Biochemist: The target is a Rieske (2Fe-2S) protein from Alphaproteobacteria.

Target sequence: MPFHVVAQVSDIPVGQRKLVEVKGREVVIFNHEGEFFAVLNRCPHQGGRLCDGLLTVAITSNEPGHYEYIPERQVIRCPWHAWEFDIRTGKSWCEPDRVKVRTYKTEVLPGTKLVRGEYTAEIFPVKTENDYILIDA

Starting minibinder: DREELKRFVEWLEENYEYFVEKAKDKKKALEELKEYLDEGKEYIESGKKLKEPPEEFIRIANALVYLILNQ

Backbone model:
């Protein structure tokens, strides 16, 4: 899959997110603790907007009344019906083998590398002094 | 906020028969999920307060669904 430039790193401060459009699709990009994660914005359940959802830690249980947070696993919870998706794998929390949201690989590259023509920077204006986020859309 | 909770409770209700089918021998998890569903419906219909804050309600109900469908 070719990589596309979708944002400057400075557009998405730590703990924030940005909705971008690439190849006619909305993709939400999260900056979680300095790492970027990209998921398709449309919830696969019934089309809620994931960019409007809550980014939180996963919860699991082996029996009723006993619940554990999994702090190293983050989920995006759809604001429509509270479906939760792992931001790394896209797997839904409740039906991980049947329902998932599309995720995208991310890269961060300096503008100097992009102006040399090594990557597809279609219409996106690139400046050598900036750093950019690319996804494999 | 209240609309998100309403949609969530409606989703639980629409899919409750599916959860019954998948629960098999996990009767306690299904019973607790039913209590959450009934409580959520009463909150929406009559305004009776949830026993837990809405955020906790959603997190626990989702964990019960996970337990029923995956464990």
């Amino acid at each position: 899959m070719p990589f596309h430039v979708v944002a400057q790193v400075s557009d998405i401060p730590v703990g924030q997110r940005k909705l971008v459009e690439v190849k006619g699709r909305e993709v939400v990009i999260f900056n979680h603790e300095g790492e970027f994660f990209a998921v398709l914005n449309r919830c696969p359940h019934q089309g809620g907007r994931l960019c409007d959802g809550l980014l939180t830690v996963a919860i699991t249980s082996n029996e009723p009344g006993h619940y554990e947070y999994i702090p190293e696993r983050q989920v995006i919870r759809c604001p429509w019906h509270a479906w939760e998706f792992d931001i790394r794998t896209g797997k839904s929390w409740c039906e991980p083998d049947r329902v998932k949201v599309r995720t995208y690989k991310t890269e961060v590259l300096p503008g100097t590398k992009l102006v040399r023509g090594e990557y597809t920077a279609e219409i996106f204006p690139v400046k050598t002094e900036n750093d950019y986020i690319l996804i494999d859309a | 906020d209240r609309e998100e909770l309403k949609r969530f409770v409606e989703w639980l209700e629409e899919n409750y028969e599916y959860f019954v089918e998948k629960a098999k021998d996990k009767k306690k998890a299904l019973e607790e999920l039913k209590e959450y569903l009934d409580e959520g419906k009463e909150y929406i219909e009559s305004g009776k307060k949830l026993k837990e804050p809405p955020e906790e309600f959603i997190r626990i109900a989702n964990a019960l669904v996970y337990l029923i469908l995956n464990q």

Structural biologist: Nothing here is measured; all structures and effects on binding are a model's predictions.

Biochemist: What does L67G do in the binder's third helix?

Structural biologist: The design ranks better and becomes the parent for the next round. Leu67 rests against the target's loop at Asn62, Glu63 and Pro64, which glycine only grazes. Binder Ile68 now meets target Pro64, and binder Asn70 shifts its hydrogen bond from the backbone of target Cys94 to that of Ser61. Removing bulk may let the helix settle differently against this loop.

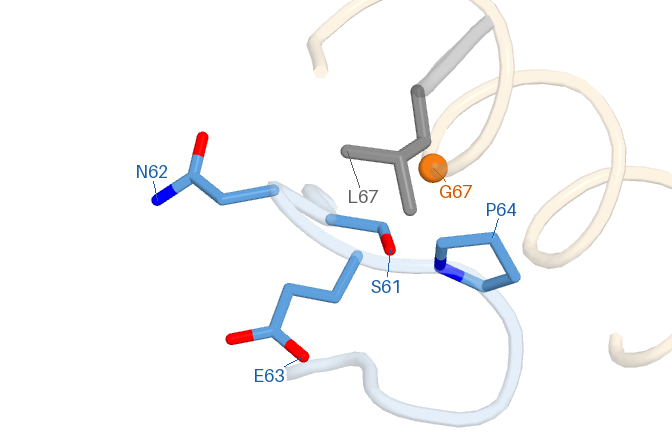
L67G, with the old residue in gray, the new in orange, and target Ser61, Asn62, Glu63 and Pro64 in blue. In every panel, a dashed line is a polar contact in that particular model; the discussion ignores those that don't recur across predictions.

Biochemist: And N62Q, on the same helix?

Structural biologist: The modelled interaction gets stronger, so the mutation stays. Glutamine keeps asparagine's hydrogen bond to the backbone of target Ala82, adds one to Glu84 and contacts Trp93. Its extra methylene probably supplies the reach, although binder Glu4 loses its salt bridge to target Arg77.

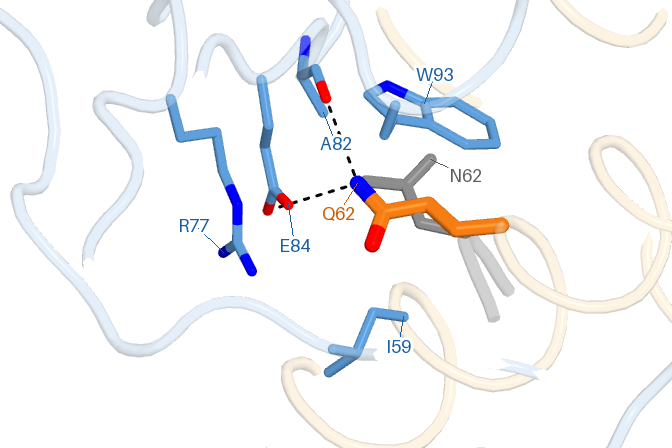
N62Q beside target Ala82, Glu84 and Trp93.

Biochemist: How does I60K fare?

Structural biologist: It ranks far worse and is dropped. The parent's Ile60 lies against target Gly65, while the lysine variant cannot be placed reliably. A charge may be costly where a nonpolar side chain covers the loop.

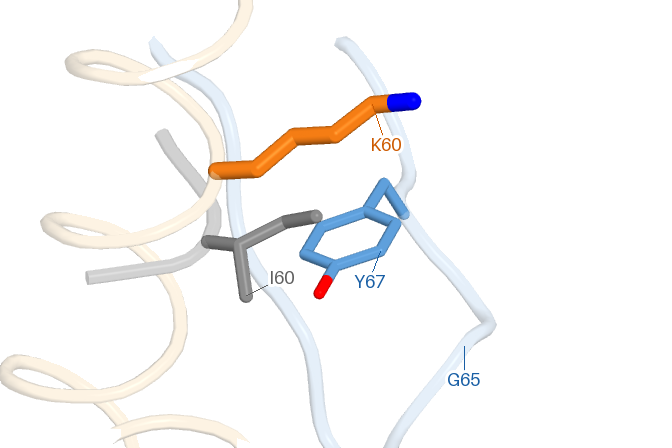
I60K with target Gly65 and Tyr67.

Biochemist: What about E4M, in the first helix?

Structural biologist: This is a far better predicted binder, and the new parent. Glu4 touches only target Pro79, whereas methionine also reaches Arg77 and Ala82. Binder Arg7 and Phe8 both gain contact with target His81. A flexible, nonpolar chain seems to suit this patch better than a carboxylate without its salt bridge.

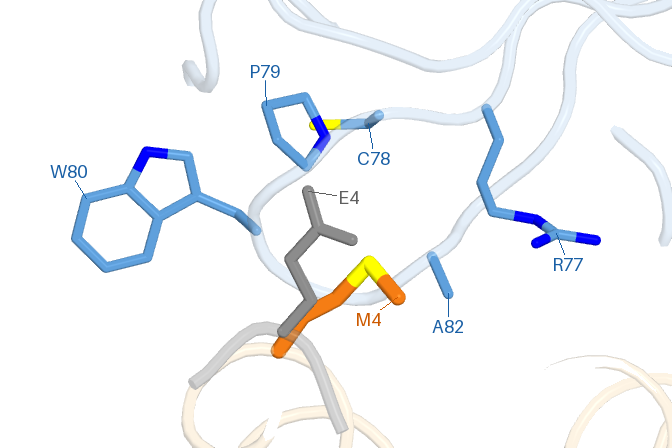
E4M among target Arg77, Pro79 and Ala82.

Biochemist: What happens with Q62N, restoring the original residue?

Structural biologist: The modelled interaction gets much weaker, so Gln62 remains. Asparagine still touches target Trp93, but bonds to the backbone of Ala82 in place of the Glu84 side chain. Together with the earlier round at this position, that suggests reaching Glu84 matters.

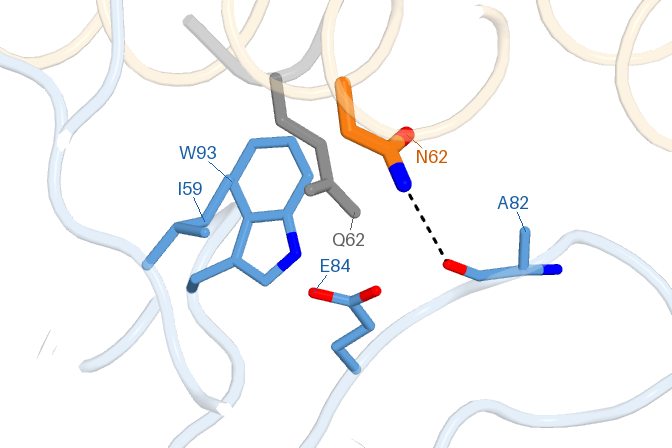
Q62N near target Ala82, Glu84 and Trp93.

Biochemist: And an aromatic ring, with M4Y?

Structural biologist: By the score it is far inferior to the parent, which keeps Met4. Tyrosine retains the contacts with target Pro79 and Ala82 but misses Arg77, and binder Arg7 and Phe8 lose target His81. The rigid ring may be unable to follow the surface as methionine does.

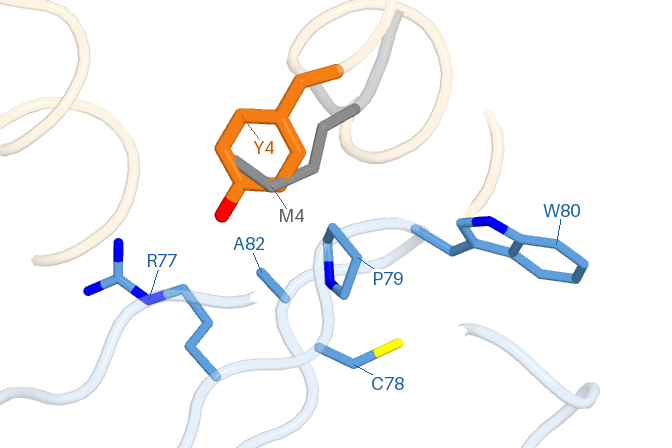
M4Y alongside target Arg77, Pro79 and Ala82.

Biochemist: How does I68L compare, near the end of the third helix?

Structural biologist: It ranks far worse and is set aside. Either side chain only brushes target Pro64, so the local contacts don't explain the drop. Farther away, binder Trp11 loses target Trp93 and Cys94, and binder Arg7 loses target His81.

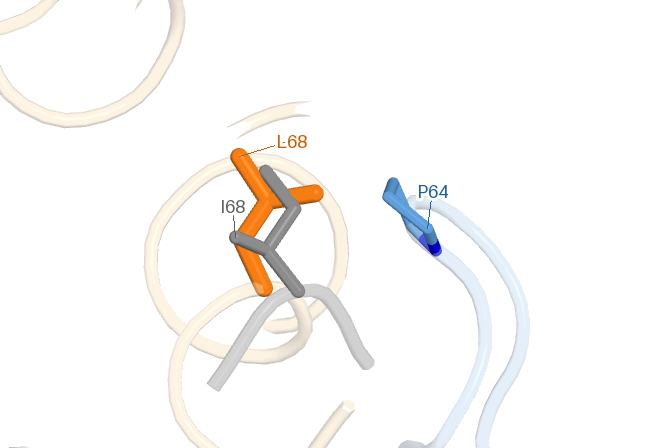
I68L next to target Pro64.

Biochemist: What comes of A63H?

Structural biologist: It is expected to be a much weaker binder, so alanine stays. The backbone of binder Ala63 hydrogen-bonds to target Ser61 and the backbone of Gly65, and the residue nestles against Gly65, His66 and Tyr67. The histidine variant has no dependable placement, plausibly because a ring prevents that close approach.

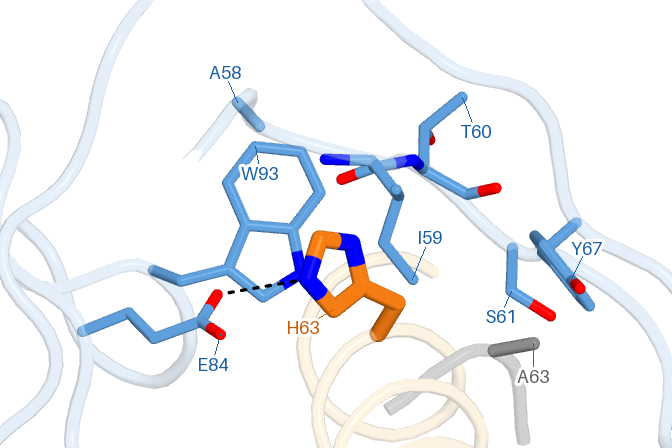
A63H with target Ile59, Ser61, Tyr67 and Trp93.

Biochemist: And R7Y, back on the first helix?

Structural biologist: That gives a far poorer predicted binder, and the parent stands. Arg7 hydrogen-bonds to the backbone of target Pro79 and Trp80 and lies against Trp80 and His81. How the variant docks is uncertain, but tyrosine's single hydroxyl probably cannot replace arginine's several donors.

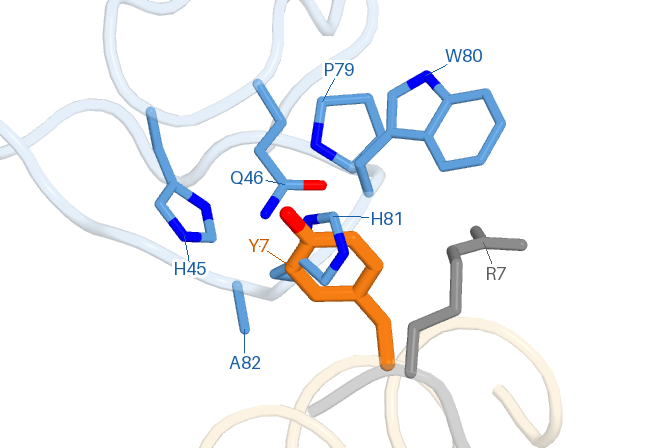
R7Y overlaid on the parent's pose, with target Pro79, Trp80 and His81.

Biochemist: What does A63L do?

Structural biologist: It ranks far worse and is discarded. The model finds no convincing arrangement to replace alanine's snug fit against target Gly65, His66 and Tyr67. Since nonpolar leucine fares like histidine, size is the likely problem.

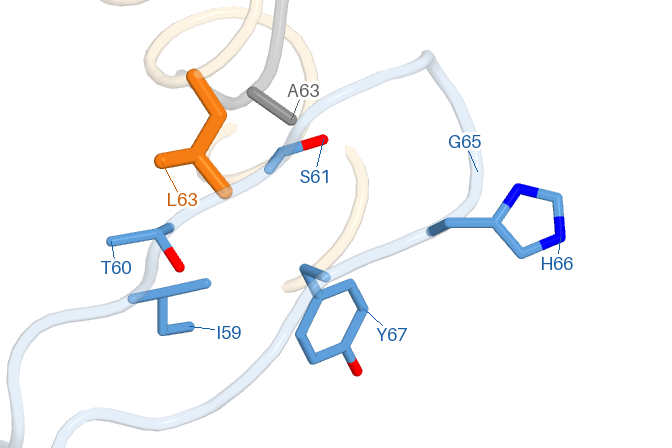
A63L beside target Ser61, Gly65, His66 and Tyr67.

Biochemist: How about Q62R?

Structural biologist: The variant is far inferior by the score, so glutamine is retained. Gln62 bonds to target Glu84 and touches Trp93. Arginine could in principle pair with that glutamate, yet no trustworthy complex emerges. It may be too long, or be repelled by nearby target Arg77.

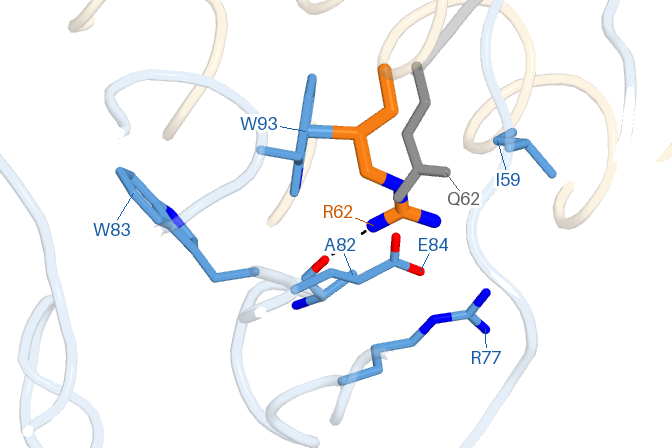
Q62R among target Arg77, Glu84 and Trp93.

Biochemist: And L69I, toward the binder's C-terminus?

Structural biologist: It ranks about the same, and the parent keeps leucine. Both isomers contact target Cys94, suggesting that this spot accepts either branching pattern.

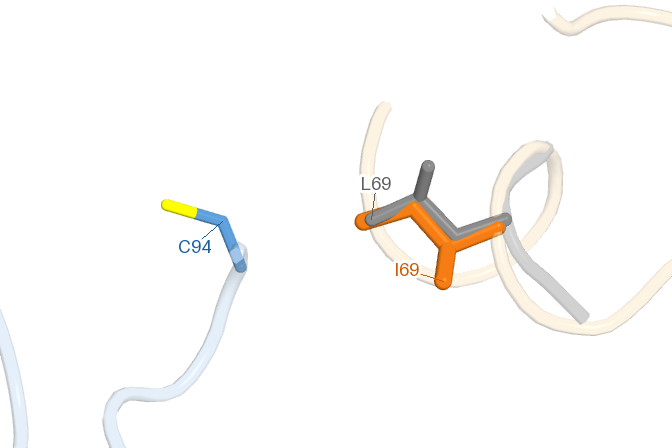
L69I next to target Cys94.

Biochemist: What is the effect of F8D?

Structural biologist: The design is expected to bind much more weakly and is not carried forward. Binder Phe8 covers target His81 and Ala82, and with aspartate the binding mode is unresolved. Replacing a broad ring with a short carboxylate probably sacrifices packing and adds a charge that is hard to bury.

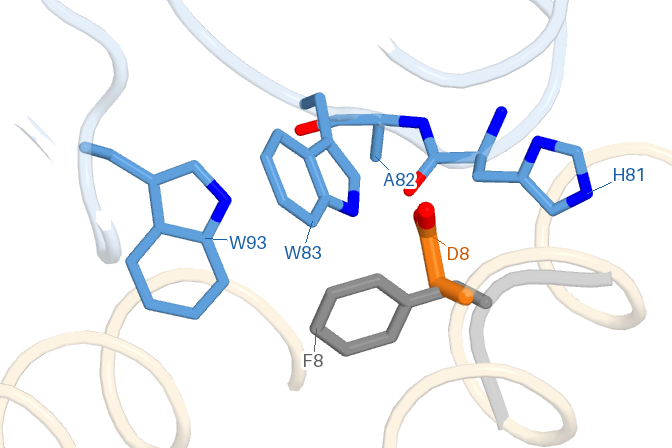
F8D superimposed on the parent's pose, with target His81, Ala82 and Trp83.

Biochemist: What about M4K?

Structural biologist: It is a far poorer predicted binder, leaving Met4 in place against target Arg77, Pro79 and Ala82. The lysine variant cannot be positioned with confidence. Lysine is also long and flexible, so its positive charge near target Arg77 is a plausible cause.

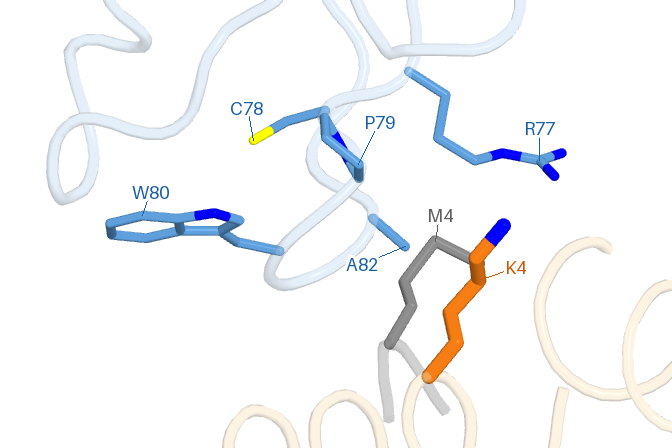
M4K with target Arg77, Pro79 and Ala82.

Biochemist: How does Y66S fare, in the third helix?

Structural biologist: The modelled interaction gets stronger, making this the parent. Tyr66 leans on target Thr60 and Ser61, while serine only skims Ser61 and Trp93. Binder Gln62 regains its hydrogen bond to the backbone of target Ala82, and binder Ile68 meets target Pro64, though some contacts with target Cys94 and Arg77 go. Less bulk may help the neighbors seat themselves.

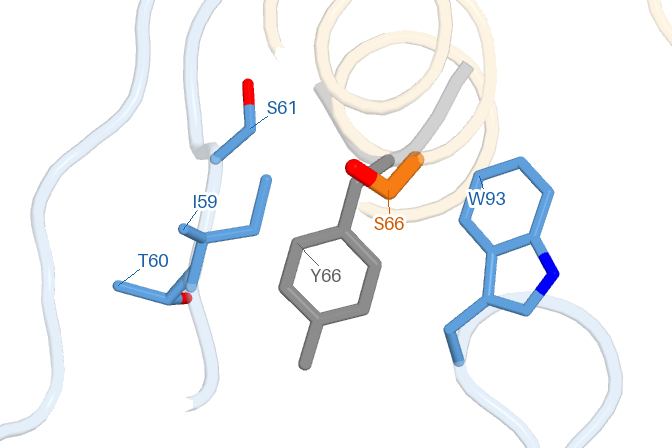
Y66S near target Thr60, Ser61 and Trp93.

Biochemist: And L64Q?

Structural biologist: It ranks far worse, so leucine stays. Binder Leu64 sits against target Pro64 and Gly65, and the variant yields no reliable docking. A polar amide is probably a poor partner for proline's hydrocarbon ring.

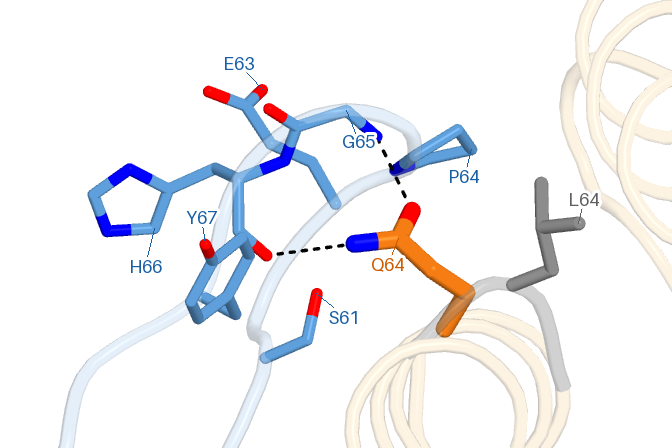
L64Q alongside target Pro64 and Gly65.

Biochemist: What does A63L do now that the parent carries Ser66?

Structural biologist: The modelled interaction is much weaker, and Ala63 is kept. This time leucine can be placed, against target Ile59, Ser61 and Trp93, but alanine's backbone hydrogen bonds to Ser61 and Gly65 are gone. Binder Phe8 also loses target His81 and Ala82. The larger side chain appears to push the binder out of position.

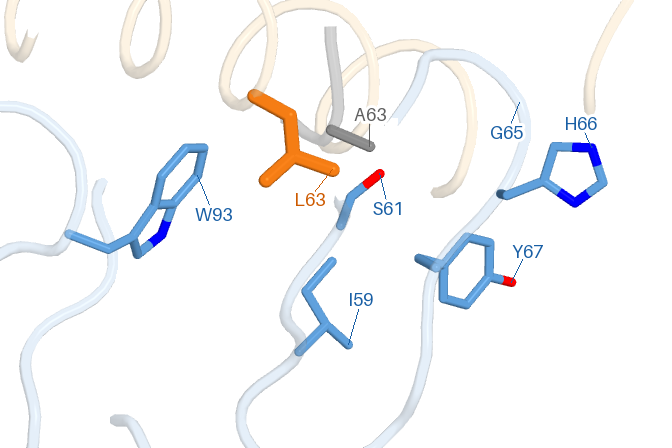
A63L among target Ile59, Ser61, Gly65 and Trp93.

Biochemist: Which design is best overall?

Structural biologist: The one carrying E4M, N62Q, Y66S and L67G. It ranks far better than the start, and its interface is predicted with confidence.

Final sequence: DREMLKRFVEWLEENYEYFVEKAKDKKKALEELKEYLDEGKEYIESGKKLKEPPEEFIRIAQALVSGILNQ

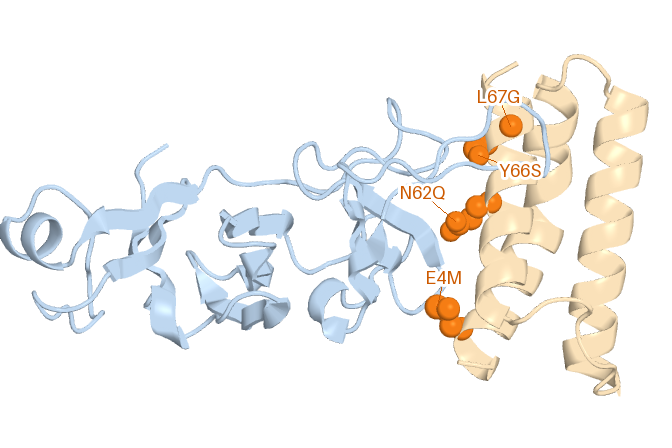
The final complex, with the target in pale blue, the binder in pale orange and the side chains changed from the start as orange spheres.

Biochemist: So what does this target want from a binder?

Structural biologist: The predictions favor two helices sharing the interface. On the binder's first helix, they favor flexible, uncharged Met4 against target Arg77, Pro79 and Ala82, Arg7 donating hydrogen bonds to the target backbone, and aromatic Phe8 over target His81 and Ala82.

On the third helix, they favor Gln62, an amide long enough to reach target Glu84, tiny Ala63 against the target's loop, and nonpolar Leu64 on target Pro64. Small residues are preferred at binder positions 66 and 67, even though they make less contact themselves. The final model also has binder Trp11 against target His45, Trp83 and Trp93, and salt bridges from binder Glu55 and Arg59 to target Arg77 and Glu84 respectively, though no round tests those binder positions.

In the binder, the predictions disfavor bulk at 63, charge or tyrosine at 4, tyrosine at 7, asparagine or arginine at 62, and the polar or charged replacements tried at 8, 60 and 64. Even swapping isomers needs care: position 69 accepts leucine or isoleucine, while 68 strongly favors isoleucine.